The target is a putative NUDIX hydrolase, and the chain modelled here may be only one domain of the full protein. NUDIX enzymes typically cleave nucleoside diphosphates linked to another group. The binder is a nanobody of 121 residues, and both chains are numbered sequentially from their first residue. All structures and all binding outcomes in this document are computed predictions, not experimental measurements.

Target sequence: MSVKNFVRVIIQNEKGELLVIFEKKWNCWVFPGGKIEPNEAPLEAAKREAFEETNLVIEDLEIVAEKVFSGKNQSCIGYLVKVNRYSGEVKNKELEKIADIKFKQIDYEFAVNRLFYAIEF

Starting nanobody: QVQLVESGGGLVQAGGSLRLSCAASGFTFRRAVMYWYRQAPGKEREWVAAINLRTGITRYADSVKGRFTISRDNAKNTVYLQMNSLKPEDTAVYYCNVELRIASLYTEEYWGQGTQVTVSA

The predicted pose of the binder on its target:
Amino acid sequence: MSVKNFVRVIIQNEKGELLVIFEKKWNCWVFPGGKIEPNEAPLEAAKREAFEETNLVIEDLEIVAEKVFSGKNQSCIGYLVKVNRYSGEVKNKELEKIADIKFKQIDYEFAVNRLFYAIEF
Amino acid sequence: QVQLVESGGGLVQAGGSLRLSCAASGFTFRRAVMYWYRQAPGKEREWVAAINLRTGITRYADSVKGRFTISRDNAKNTVYLQMNSLKPEDTAVYYCNVELRIASLYTEEYWGQGTQVTVSA
């Protein structure tokens, strides 16, 4: 079974707050996002996952980082996507997986390092 | 490299107790979920208990609830399975397993070699 690549999206509101979701399984905050499906581009996956998880329609997207994550015998690529325009109201559309979704006041550099590179929060 | 070493198995009479240990190394302990599984002769491997190493949240299979307790010692990078009120049907090889989060959407599993538990009538 091949490991799928994934996207995480950065959505920032007018107050400078970052949209984060609380994962039930891992009991921590991360950026919205998901696995990239076969024949799906990273930016397509970003749009789909943002809507599926948070109800937001995102546009004007930019890949701002990509990192190879290597395990025992496999690796995958994580893409960090900056969202320059979004619309809609935030709603938790995956209640079985997501315990909370909110805009939080988090230092941008701190959030990227913890929620994408280090996966700690 | 990830290593899991189980110990504490043995022969015990029905109604007795044993404590299994799984010493872990080669990964950031608090970024993982660890499991105990068991496999009786001629049967499929089955899940027994789980613990999130960051939060301490635990889960148990119905067949062991109230009798088994999974716990951790973060200072020693060790997970325990306290098994009380043992029954002959608990006879199995017990395996320690870790689901290690390499990236927010990429995990890998690693297995120990197992420790035999035999419960005599």

The site on the target combines greasy and charged surface. Its hydrophobic part includes Val3, Phe6, Phe69 and Trp26, with a glycine pair, Gly33 and Gly34, close by. Around these lie Arg8, Glu23, Lys25 and Glu120, and the stretch from Phe116 to Ala118 adds exposed backbone.

In the starting model, the nanobody's CDR3 does most of the work. Its Ala103, Leu105 and Tyr106 cover the target's Phe6 and Phe69 region, Ser104 hydrogen-bonds to Arg8, and Glu99 and Arg101 form salt bridges with Lys25 and Glu23. CDR1 places Val33 against Trp26 and pairs Arg30 with Glu120, while CDR2 reaches Asn27 through Arg54 and Thr55. This design is the first reference.

The first trial is S104A, in the middle of CDR3, and the modelled interaction gets much weaker, so the reference stays. Ser104 hydrogen-bonds to the target's Arg8. With alanine the model no longer settles on a trustworthy pose, so the new contacts cannot be read. The likely reason is the missing hydroxyl, since alanine's methyl group cannot hydrogen-bond.

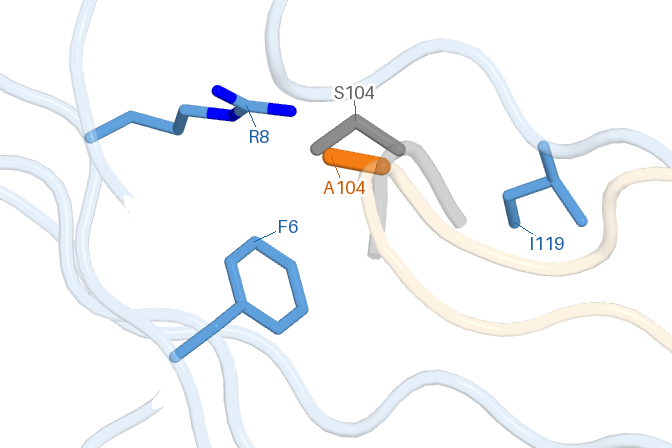
S104A in close-up, with the old side chain in gray, the new one in orange and the target's Phe6, Arg8 and Ile119 in blue. Each close-up shows one of several predicted models, with close polar atoms joined by dashes; the description keeps to bonds found in a majority of the models.

The second trial combines N52M in CDR2 with L105I and Y110W in CDR3. Predicted affinity decreases sharply, and the reference is kept. In the reference, Leu105 sits against the target's Phe6, Arg8 and Gly34, while Asn52 and Tyr110 have only slight contact with the target. The variant has no reliable pose, so the loss cannot be pinned on any one of the three.

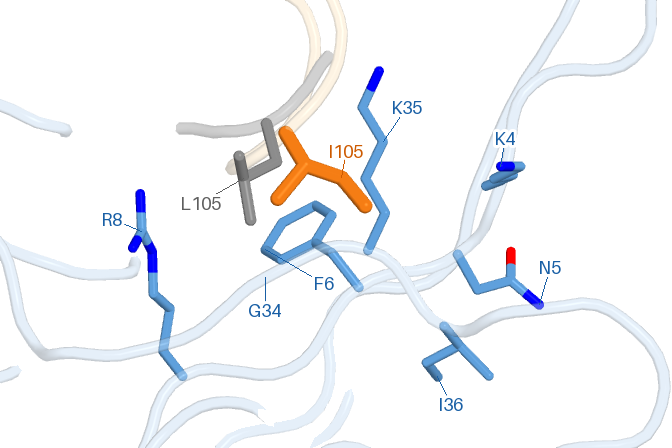
L105I in close-up, the variant laid onto the earlier design's pose, near the target's Phe6, Arg8, Gly34 and Lys35.

The third trial again changes three residues: N52V in CDR2, with L105F and Y106F in CDR3. The set is predicted to strengthen binding and becomes the new reference. Phe105 keeps Leu105's contacts and adds Gly33 and Lys35. Phe106 gives up the tyrosine's hydrogen bond to the backbone of Gln74, but its ring still covers Val3, Phe69 and Cys76 and now also meets Ser70 and Ser75. Val52 touches the target as lightly as Asn52 did. Elsewhere, Arg54 gains a salt bridge with Glu120. The broader aromatic surface probably helps, though the trial does not separate the three substitutions.

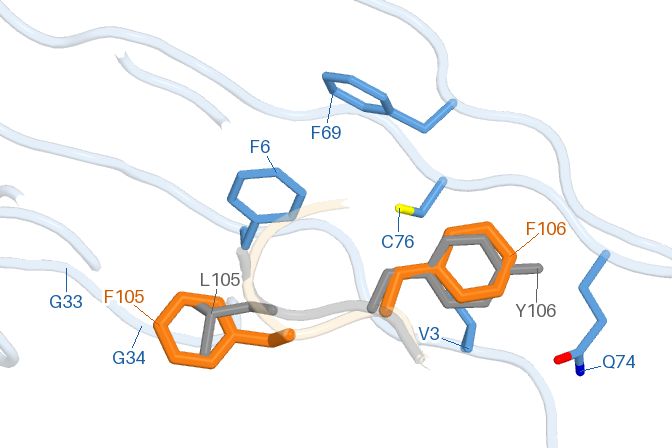
L105F and Y106F in close-up, with the target's Val3, Phe6, Gly33, Gly34, Phe69, Gln74 and Cys76.

Next comes A103G, in CDR3 between Ile102 and Ser104. The variant ranks worse than the reference, which is retained. Ala103 rests its methyl group on the target's Phe6 and Phe69, and glycine leaves only faint contact there. Neighbouring Ile102 picks up Phe69, Gly71 and Gln74, but Phe106 loses Val3, Phe69 and Ser70. Glycine has no side chain to fill the space, which may be why the loop's contacts shift.

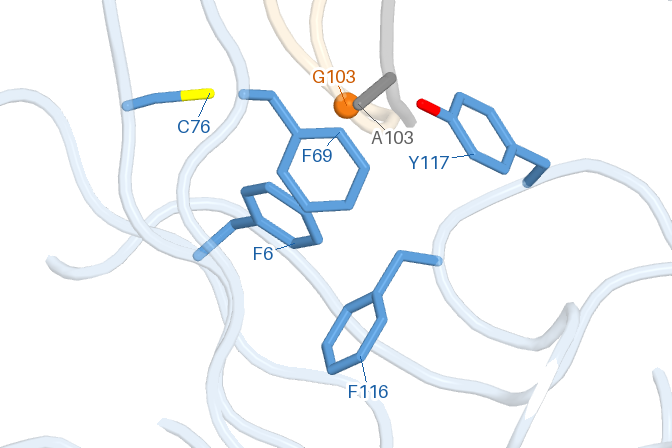
A103G in close-up, beside the target's Phe6, Phe69, Cys76, Phe116 and Tyr117.

The fifth trial is R31N, in CDR1. Predicted affinity is about the same, and the substitution is not carried forward. Arg31 lies against the target's Tyr117; the shorter asparagine loses that contact and only grazes Trp26. The Tyr117 contact therefore seems to contribute little in the model.

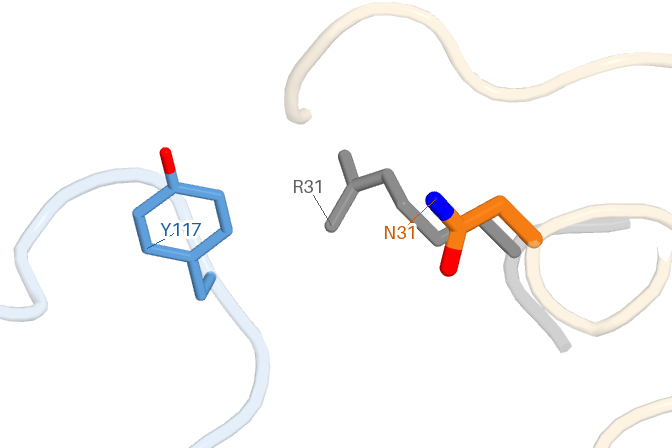
R31N in close-up, with the target's Tyr117.

The sixth trial returns to CDR3 with S104D, which is expected to reduce affinity, so the reference stands. In the current reference, Ser104 touches Phe6, hydrogen-bonds to Arg8, and is tied to Phe116 by two hydrogen bonds, one from its side chain to the target's backbone and one between the two backbones. Asp104 forms a salt bridge with Arg8 but loses both hydrogen bonds to Phe116, and Phe106 loses Phe69 and Ser70. The added charge pairing apparently does not repay those losses.

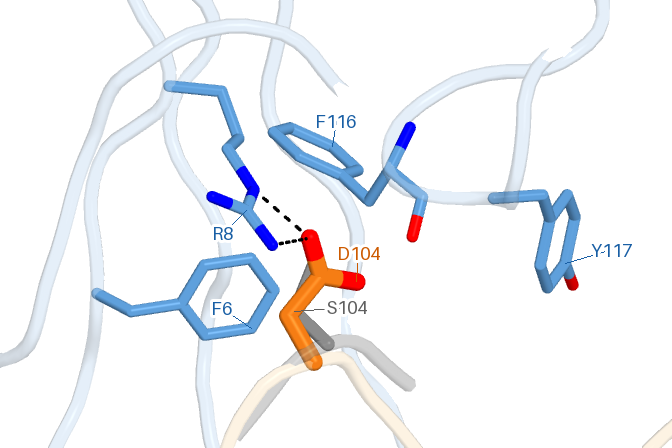
S104D in close-up, with the target's Phe6, Arg8, Phe116 and Tyr117.

In the seventh trial, T55Q in CDR2 is combined with E99W and F105Q in CDR3. The modelled interaction gets far weaker, and none of the three is kept. Before the change, Glu99 pairs with Lys25 and leans on Trp26, Phe105 covers Phe6, Arg8, Lys35 and the glycine pair, and Thr55 makes light contact with Asn27. No dependable pose remains afterwards. Losing a negative charge beside Lys25 and a greasy ring beside Phe6 could both hurt, but the trial cannot apportion the damage.

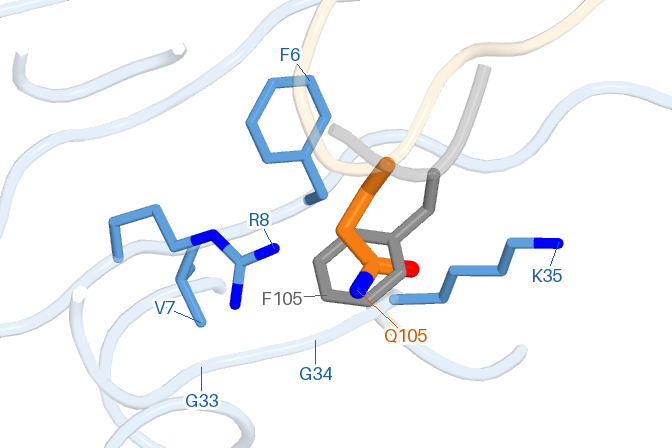
F105Q in close-up, with the target's Phe6, Val7, Arg8, Gly33, Gly34 and Lys35.

I102P, also in CDR3, is the eighth trial, and it is predicted to weaken binding severely; the reference remains. Ile102 makes only slight contact with Phe69, Ser70 and Tyr117, so little direct contact is at stake. The proline variant has no reliable pose. Proline's ring restricts the backbone, and the loop may no longer be able to take the shape its neighbours need.

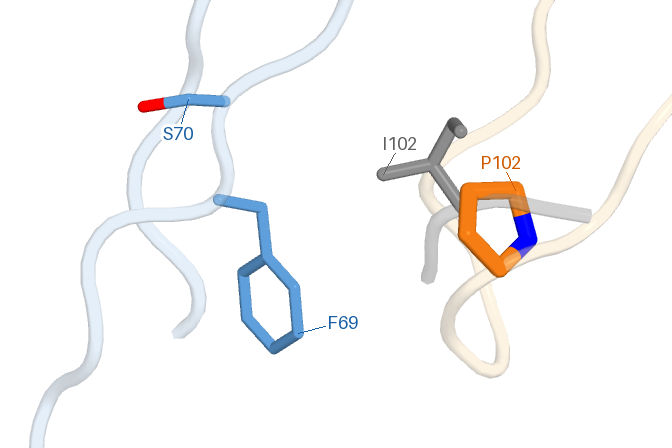
I102P in close-up, with the target's Phe69 and Ser70.

The ninth trial is A32V, in CDR1. It ranks worse, and alanine is retained. Both side chains barely reach the target's Trp26, so the listed contacts do not explain the result. Valine is bulkier, and a small disturbance within the nanobody is possible, but nothing in the interface shows it.

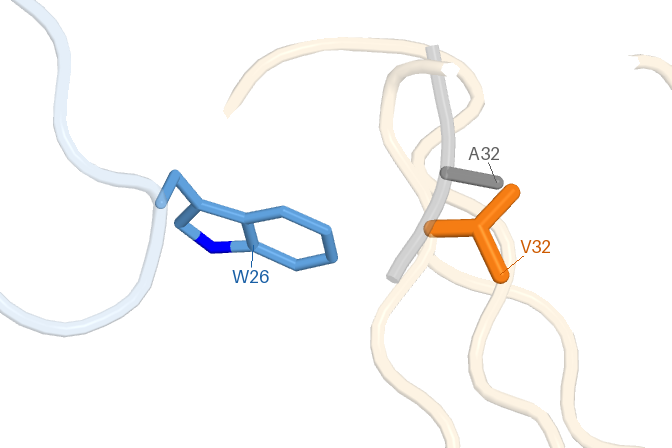
A32V in close-up, with the target's Trp26.

The tenth trial joins R31N in CDR1, R54N in CDR2 and S104D in CDR3. Together they are expected to reduce affinity, and the reference is unchanged. Asn31 again loses Tyr117. Asn54 has no lasting contact with the target, whereas Arg54 hydrogen-bonds to the backbone of Asn27 and forms a salt bridge with Glu120. Asp104 pairs with Arg8 but once more lacks the hydrogen bonds to Phe116. S104D alone is already unfavourable and R31N alone is about neutral, so the part played by R54N stays open.

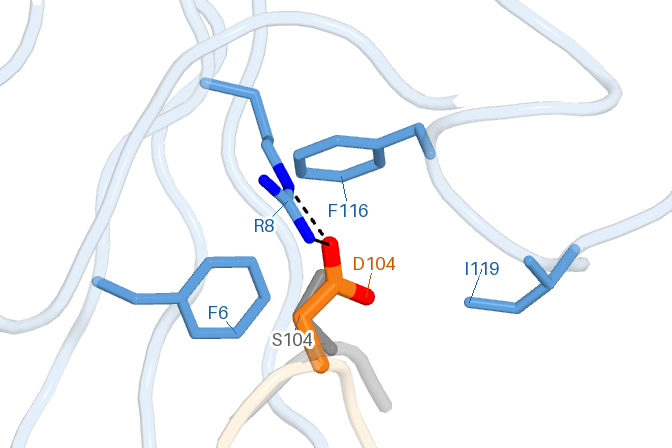
S104D in close-up, with the target's Phe6, Arg8, Phe116 and Ile119.

The eleventh trial is I102M, at the CDR3 position where proline was tried. Predicted affinity decreases, and isoleucine stays. The methionine keeps no stable contact with the target, and Arg54, away in CDR2, loses its hydrogen bond to the backbone of Asn27. Methionine is more flexible than isoleucine, which may leave this part of the loop less settled, but the contacts involved are too slight to prove it.

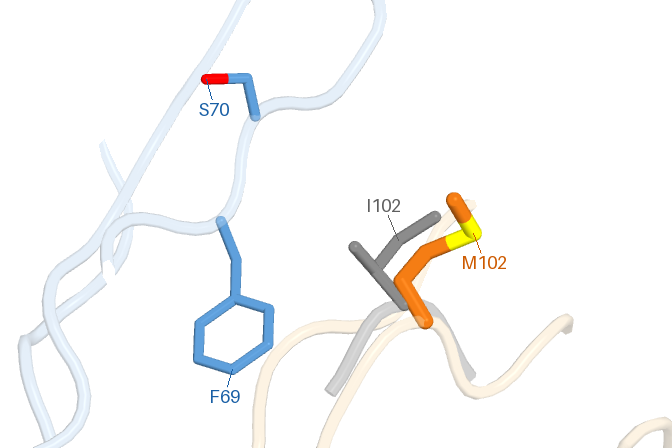
I102M in close-up, with the target's Phe69 and Ser70.

The twelfth trial is I57Y, at the far end of CDR2. The variant ranks better and becomes the reference. Isoleucine and tyrosine both rest on the target's Asn27, so the contact list hardly changes. Tyrosine offers a larger, partly polar surface, which may suit a polar asparagine better, though the contacts alone do not establish this.

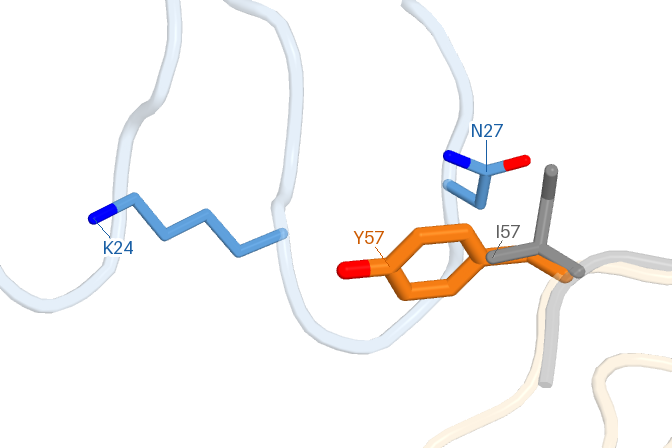
I57Y in close-up, with the target's Lys24 and Asn27.

The thirteenth trial is V33I, in CDR1, and it is predicted to strengthen binding, so it too is carried forward. Val33 sits on the target's Trp26; Ile33 keeps that contact and also reaches Lys25. The extra carbon probably adds greasy contact over the tryptophan and along the lysine's side chain.

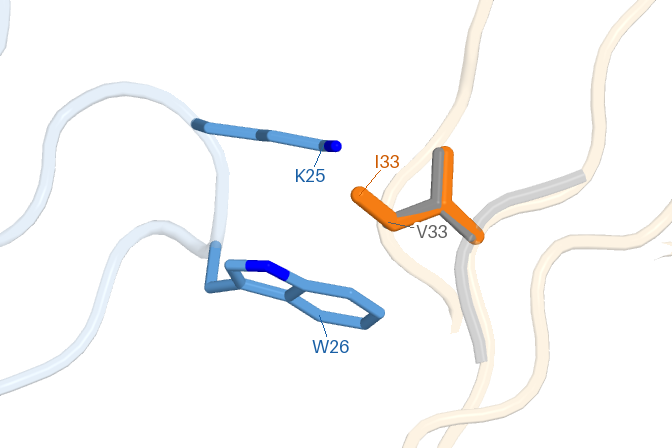
V33I in close-up, with the target's Lys25 and Trp26.

The fourteenth trial is F106I, in CDR3. The modelled interaction gets weaker, and phenylalanine is kept. Phe106 spans Val3, Phe69, Ser70, Gly71, Gln74, Ser75 and Cys76. Ile106 holds on to Val3, Gln74, Ser75 and Cys76 but loses the other three, and Phe105 next door loses Gly33. The smaller, non-aromatic side chain probably cannot cover the same area.

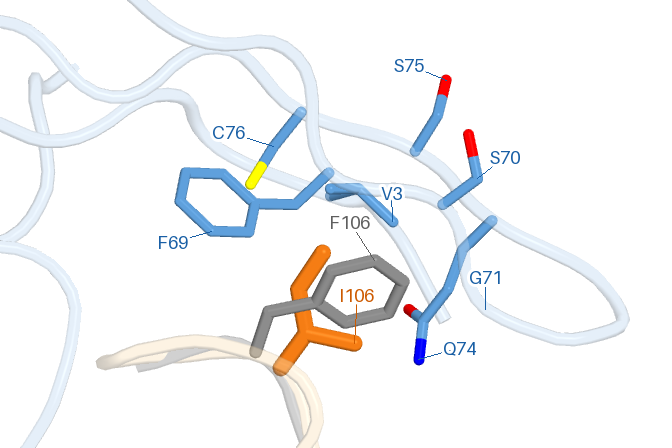
F106I in close-up, with the target's Val3, Phe69, Ser70, Gly71, Gln74, Ser75 and Cys76.

The fifteenth trial groups R54E in CDR2 with R101G and F105M in CDR3. The trio ranks far worse, and the reference holds. Glu54 gives up the salt bridge with Glu120, whose charge it now shares, and pairs with the target's Arg114 instead. Gly101 loses Arg101's salt bridge with Glu23 and most of its contact with Trp26. Met105 keeps Phe6, Arg8, Gly34 and Lys35 but not Gly33. The loss of two well-placed positive charges is a plausible cause, but the three effects are not separated.

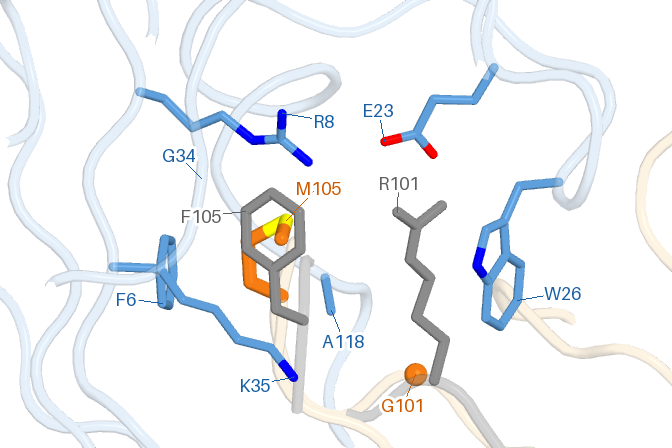
R101G and F105M in close-up, with the target's Phe6, Arg8, Glu23, Trp26, Gly34, Lys35 and Ala118.

The best design overall is therefore the reference after V33I. It differs from the starting nanobody by V33I, N52V, I57Y, L105F and Y106F, and its predicted binding is far better than the start's, with a confidently modelled interface.

Final nanobody: QVQLVESGGGLVQAGGSLRLSCAASGFTFRRAIMYWYRQAPGKEREWVAAIVLRTGYTRYADSVKGRFTISRDNAKNTVYLQMNSLKPEDTAVYYCNVELRIASFFTEEYWGQGTQVTVSA

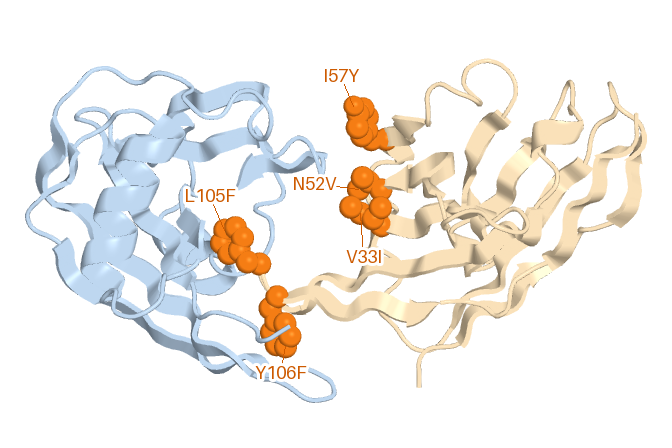
The whole final complex, with the target in pale blue, the nanobody in pale orange and the side chains that differ from the start as orange spheres.

Taken together, the predictions favor a binder that lays a greasy, largely aromatic CDR3 tip on the target's Phe6 and Phe69 region and surrounds it with matched charges. Position 106 carries much of this: phenylalanine outranks isoleucine there in a direct comparison. At 105, phenylalanine appears in the best design, while isoleucine, glutamine and methionine appear only in sets that fail, so the preference is likely but not isolated.

Between those rings and the rest of the loop, small details matter. Position 104 wants serine, whose hydroxyl serves Arg8 and the Phe116 backbone; alanine is much worse and aspartate is worse, even with a salt bridge to Arg8. Position 103 favors alanine over glycine. Position 102 favors isoleucine over methionine and, by a wide margin, over proline, despite touching the target only lightly.

Trp26 and Asn27 reward a good fit from CDR1 and CDR2: isoleucine over valine at 33, and tyrosine over isoleucine at 57. At 32, alanine is the safer choice over valine, while 31 tolerates arginine or asparagine.

For charge, the model places Glu99 against Lys25, Arg101 against Glu23 and Arg54 against Glu120. Keeping these pairs looks sensible, although each was altered only alongside other substitutions. What to avoid, then, is shrinking the aromatic surface, stiffening or loosening the CDR3 tip, trading away Ser104 and, more tentatively, placing a negative charge opposite Glu120.